How does an antibody hold on to a surface where small nonpolar patches lie among charges of both signs? That is the problem posed by this site on a bacterial HTH arsR-type domain-containing protein. Its helices set proline and methionine beside acidic side chains, while its strands offer arginines and backbone groups that can take hydrogen bonds. Covering the nonpolar parts also takes water away from their polar neighbours, which then need other partners.

The target sequence is: METSFAIIAEPNRRAILGLLAASEQSVGDIERQLRMPQPSVSKHLRVLREAGFVESRVEAQRRVYRIRPEPLMEVDAWLADFRRLWTTHVDALERHLDRMAQKPRKGRKP

The starting antibody Fv is: VH: EVQLVQSGAEVKKPGASVKVSCKASGYTFTGNYFHWVRQAPGQGLEWIGYIKPSYGSTTYRRKFQGRVTMTADTSTSTVYMELSSLRSEDTAVYYCARKSFQDDDWGSIYWGQGTLVTVSS VL: DVQVTQSPSSLSASVGDRVTITCRSSQSIEKFFGLNLLSWYLHKPGKAPQLLIYEASYRASGVPDRFSGSGSGTDFTLTISSLQPEDFATYYCQQSVYLRWTFGQGTKVEIK

Binder residues carry H: for the heavy chain or L: for the light chain, and target residues have no prefix. Numbering runs sequentially along each chain. All the structures and binding effects here are a model's predictions, and experiments might show something different.

What happens with H:W106Q/L:F32V, in CDR-H3 and CDR-L1? Predicted binding is much weaker than for the starting design, which remains the current lead. H:W106 lies against E24, E55, S56, R57 and R66 and hydrogen-bonds to the backbone of S56, while L:F32 covers P69, M73 and D76. The mutant cannot be placed reliably, so its contacts are unknown. Glutamine and valine probably cannot replace those broad aromatic faces, though the loss cannot be divided between them.

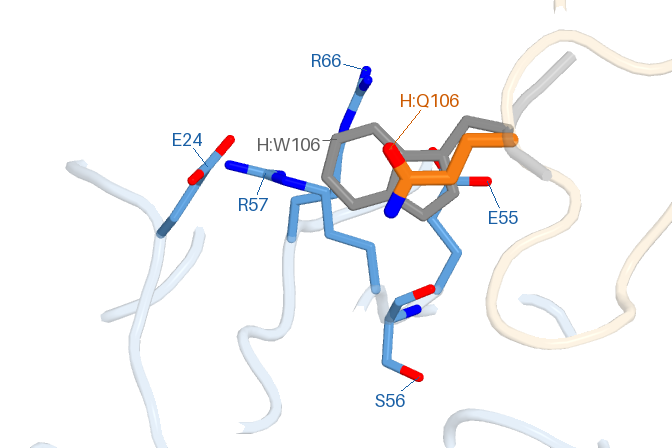
H:W106Q is shown with E24, E55, S56, R57 and R66, with the old side chain gray, the new one orange and target residues blue. Each close-up shows one of several predicted models, with close polar atoms joined by dashes; the text goes by what most predictions agree on, which may be fewer bonds.

How does L:Y54F/L:L99N fare, with one mutation in the framework and one in CDR-L3? The pair is predicted to be helpful, and this mutant becomes the current lead. Position L:54 only grazes R66, with or without its hydroxyl. L:L99 rests against E70, whereas L:N99 makes light contact with E70 and M73. An amide may suit this acidic neighbourhood better than a hydrocarbon does, but the contacts show no clear gain, and either mutation could be responsible.

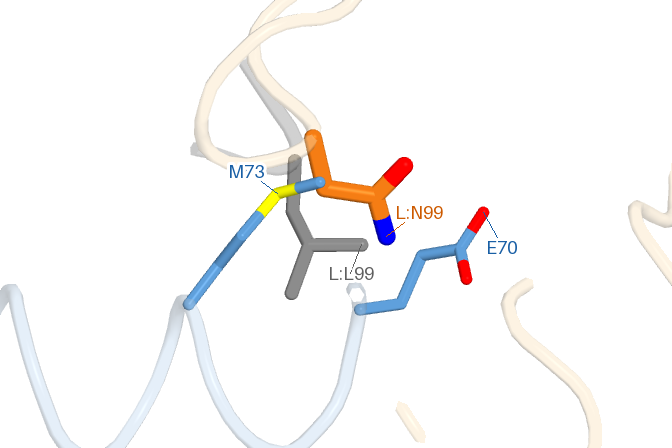
L:L99N is shown beside E70 and M73.

What would you expect from H:Y33K, in CDR-H1? By the model, this mutant is far less likely to bind, and it is set aside. The tyrosine packs against E70 and E74 and hydrogen-bonds to E74. Lysine might seem a natural partner for glutamates, yet no dependable pose emerges. The likely lesson is that a flexible chain with a complementary charge cannot stand in for the packing of a ring here.

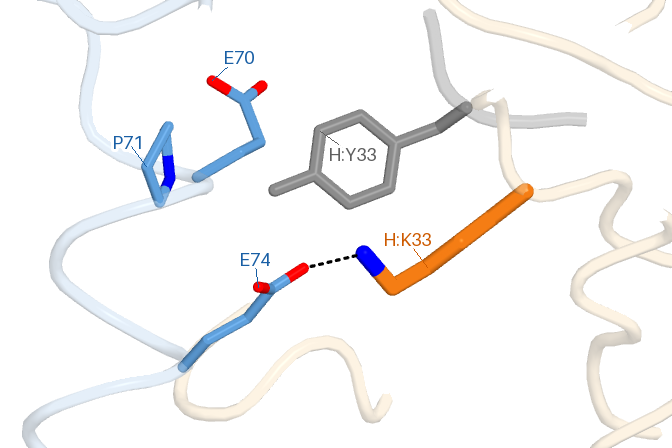
H:Y33K is shown with E70, P71 and E74.

Where does H:D103E/L:F32L, in CDR-H3 and CDR-L1, take the design? Predicted binding is weaker, so the current lead stays. H:D103 forms a salt bridge with R49 and sits against S56, hydrogen-bonding to its side chain and backbone. Glutamate has the same charge but is longer, and it merely brushes S56. L:L32 keeps M73 but loses the contacts that phenylalanine makes with P69 and D76. Nearby, H:D104 gives up a backbone hydrogen bond to S56. Either mutation could account for the decline.

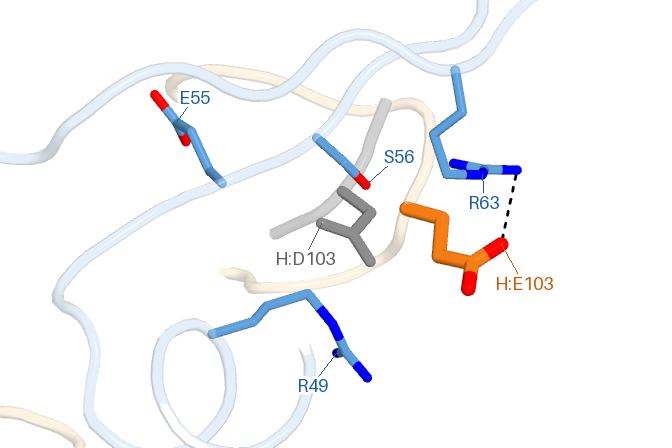
H:D103E is shown among R49, E55, S56 and R63.

And H:D103Y, on its own? It is predicted to be very harmful and is dropped. The model finds no trustworthy arrangement to succeed the one in which aspartate engages R49 and S56. Tyrosine removes a negative charge near arginines and adds considerable bulk beside the target's strand. This mutant alone cannot tell us which matters more.

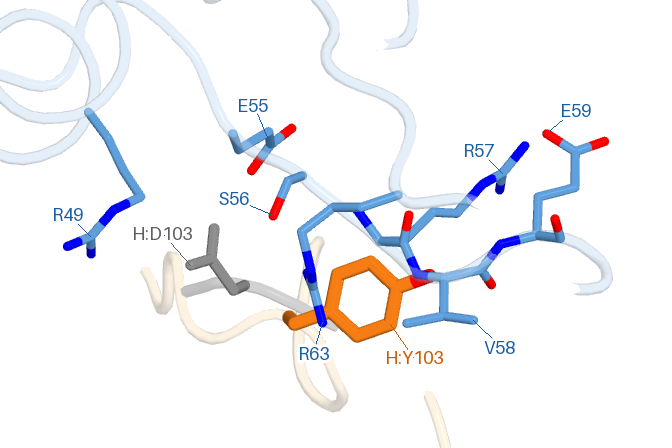
H:D103Y is laid onto the earlier design's pose, near R49, S56, R57, V58 and R63.

What comes of L:L35F/L:Y98N, in CDR-L1 and CDR-L3? The model makes this mutant less likely to bind, and neither mutation is kept. L:F35 retains the leucine's contact with P69 and also reaches I67. However, L:Y98 lies along M73, D76 and A77 and hydrogen-bonds to D76, while the shorter L:N98 just skims M73. In the other chain, H:D103 loses its salt bridge to R49. These losses plausibly outweigh whatever the added ring provides.

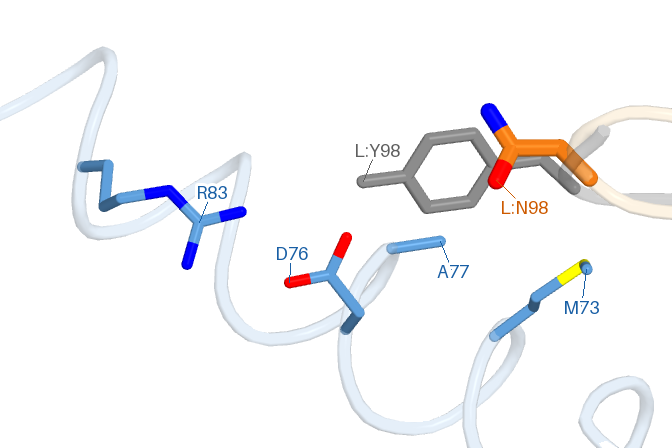
L:Y98N is shown with M73, D76, A77 and R83.

What if that CDR-L3 mutation has a partner in CDR-H2, as in H:Y55F/L:Y98N? Predicted binding is again weaker than for the current lead, which is retained. H:Y55 rests on M1, E2 and T3, and phenylalanine shifts to E2, T3, S4 and E74. L:N98 once more lets go of D76 and A77, and H:D103 loses its salt bridge to R49 and its hydrogen bonding to S56. Suspicion falls on the shared L:Y98N, although it is not tested alone.

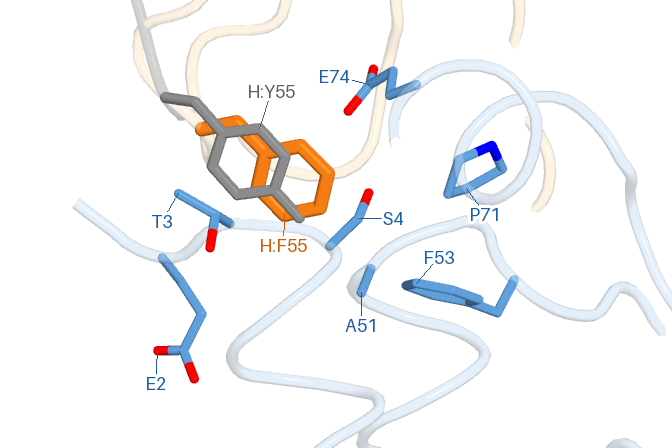
H:Y55F is shown near E2, T3, S4 and E74.

How about H:D103R/L:S96L, in CDR-H3 and CDR-L3? This combination is predicted to be strongly harmful and goes no further. No reliable complex is obtained, so we must reason from the current lead. Arginine puts a long, positive side chain where aspartate pairs with R49, inviting both crowding and repulsion. Leucine may add crowding of its own where L:S96 lightly meets M73.

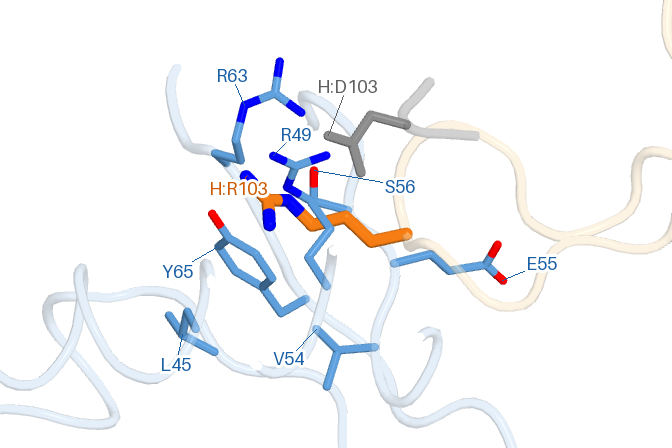
H:D103R is overlaid on the earlier design's pose, with R49, E55, S56 and R63 among the residues drawn.

What do you make of H:Y33W/H:D103S? Predicted binding is stronger, and both mutations pass into the current lead. Where tyrosine contacts E70 and E74, the larger H:W33 spreads over G52, E70 and P71, without the hydrogen bond to E74 in this structure. H:S103 gives up the aspartate's salt bridge and hydrogen bonds and scarcely reaches S56. Elsewhere, H:F101 gains contact with E55, and L:N99 hydrogen-bonds to the backbone of E70.

Broader packing by the indole is a plausible source of the gain, but the mutations are not separated. We can say that a negative charge at H:103 is dispensable in this setting, which suggests that size is much of the trouble with glutamate, tyrosine and arginine.

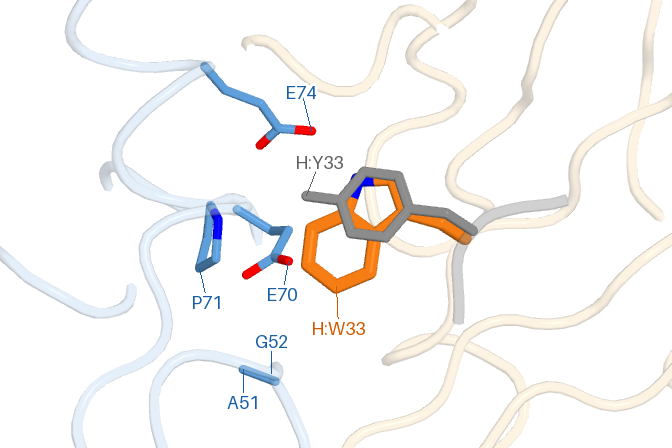
H:Y33W is shown with A51, G52, E70, P71 and E74.

What does H:W33L do? It leaves the design much less likely to bind, by the model, so tryptophan stays. With leucine replacing the ring that spans G52, E70 and P71, the binder has no well-defined placement. Being hydrophobic is apparently not enough, perhaps because a short, branched side chain lacks the reach and flat face of tyrosine or tryptophan.

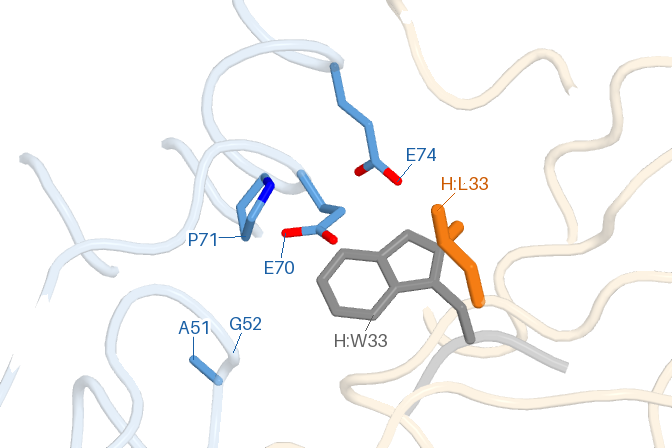
H:W33L is shown near A51, G52, E70, P71 and E74.

And how does H:W33H/L:N99I compare? Its predicted binding is far weaker, and the current lead is unchanged. Histidine hydrogen-bonds to E74 but loses the packing against G52, E70 and P71. Isoleucine touches E70 and E74, yet its side chain cannot reproduce the asparagine's hydrogen bond to the E70 backbone. H:K52 exchanges a hydrogen bond to the backbone of A51 for a salt bridge with E74. The new interactions at E74 seem insufficient to repay these losses, though each mutation's share is unknown.

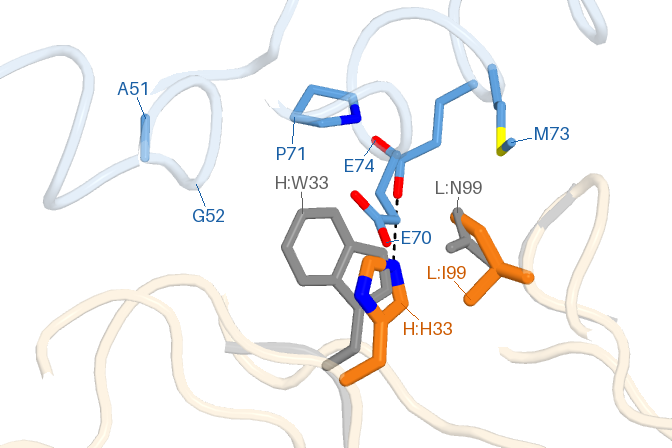
H:W33H/L:N99I is shown with G52, E70, P71, M73 and E74.

What is the effect of L:E55D, in CDR-L2? It is predicted to be harmless, with binding about the same, and the current lead keeps its glutamate. Either acid forms salt bridges with R66 and R68, and either sits near the like charge of the target's E55. Elsewhere, H:K99 gains a salt bridge to E70 while H:W106 loses its hydrogen bond to S56. The long, flexible arginines can probably accommodate the shorter acid.

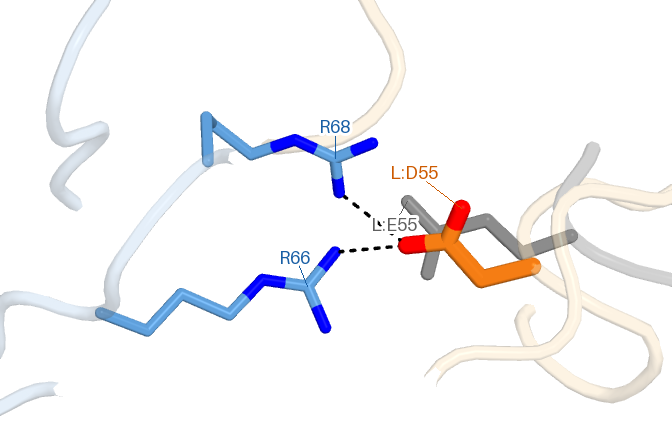
L:E55D is shown beside R66 and R68.

What about H:T58A, in CDR-H2? By the model, this mutant is more likely to bind, and it takes over as the current lead. Neither threonine nor alanine makes a lasting contact with the target, so direct contacts do not explain the result. Its neighbours do change: H:Y50 gains a hydrogen bond to E74, and H:Y55 now packs against E74 and hydrogen-bonds to S4. The smaller side chain may let the loop settle differently.

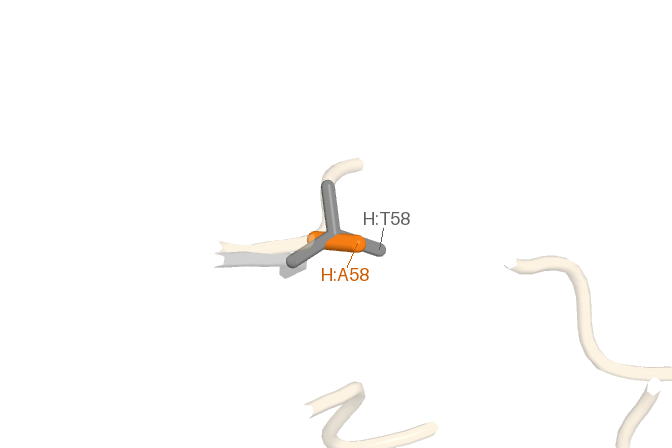
H:T58A is shown with no target residue close enough to be drawn.

How does the design respond to H:S103R? The mutation is predicted to be very harmful, so serine is retained. Serine only brushes R49 and S56, yet with arginine the model cannot settle on a pose. Since there is so little contact to lose, the damage probably comes from what is added: bulk beside the strand and positive charge near R49 and R63. Here arginine has that effect without L:S96L.

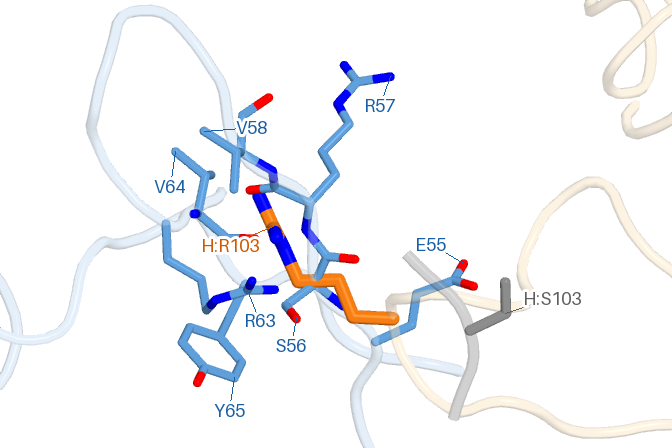
H:S103R is placed on the earlier design's pose, beside E55, S56, R57, V58 and R63.

What follows from H:Y55L/H:Q102D, in CDR-H2 and CDR-H3? Predicted binding is weaker, and the pair is not adopted. H:Y55 lies against T3 and E74 and hydrogen-bonds to S4 and E74, whereas leucine keeps only T3. H:Q102 contacts E50 and makes a backbone hydrogen bond with R49, while aspartate hardly meets R49 at all. The salt bridge from H:D104 to R49 and the hydrogen bond from L:N99 to E74 also disappear. Both positions lose interactions, so neither can take sole blame.

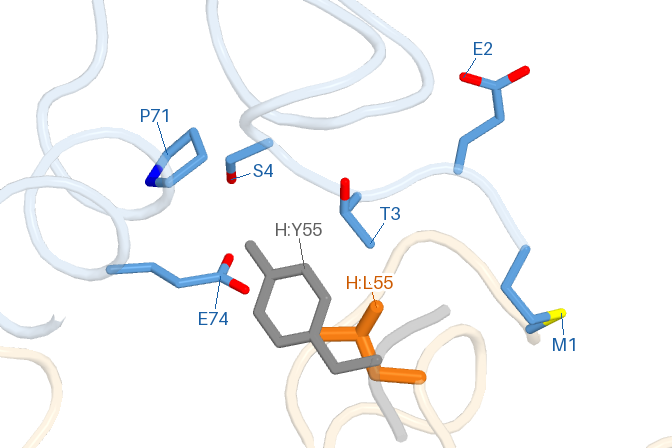
H:Y55L is shown with M1, E2, T3, S4, P71 and E74.

The best design of the series therefore carries H:Y33W/H:T58A/H:D103S/L:Y54F/L:L99N. Its predicted binding is much stronger than that of the starting design, and its interface is modelled with confidence.

Its sequence is: VH: EVQLVQSGAEVKKPGASVKVSCKASGYTFTGNWFHWVRQAPGQGLEWIGYIKPSYGSATYRRKFQGRVTMTADTSTSTVYMELSSLRSEDTAVYYCARKSFQSDDWGSIYWGQGTLVTVSS VL: DVQVTQSPSSLSASVGDRVTITCRSSQSIEKFFGLNLLSWYLHKPGKAPQLLIFEASYRASGVPDRFSGSGSGTDFTLTISSLQPEDFATYYCQQSVYNRWTFGQGTKVEIK

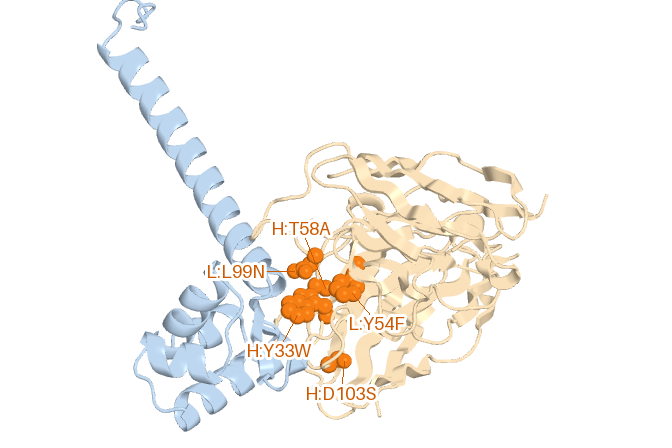
The whole final complex is shown with the target pale blue, the binder pale orange and the side chains that differ from the start as orange spheres.

So what does this target want from a binder? The predictions favor broad aromatic side chains with polar partners around them. In the best design, H:W33 covers G52, E70 and P71 and also hydrogen-bonds to E74, while H:W106 lies along E55, S56, R57 and R66, and H:F101 contacts G52, E55, R68 and E70. L:F32, L:F33 and L:Y98 cover the helical patch from P69 to A77. The evidence is most direct at H:33, since the others change only in pairs or not at all.

Around these rings, the favored design offers hydrogen bonds to E74 from H:Y50, H:Y55 and L:N99, with a small alanine at H:58. It meets R66 and R68 with an acid of either length at L:55, and R49 and R63 with H:D104. At H:103, the predictions favor a small residue such as serine or aspartate. They argue against bulk or positive charge there, and against trading the large interface rings for smaller or more flexible side chains, even when the replacement's charge seems to suit the target.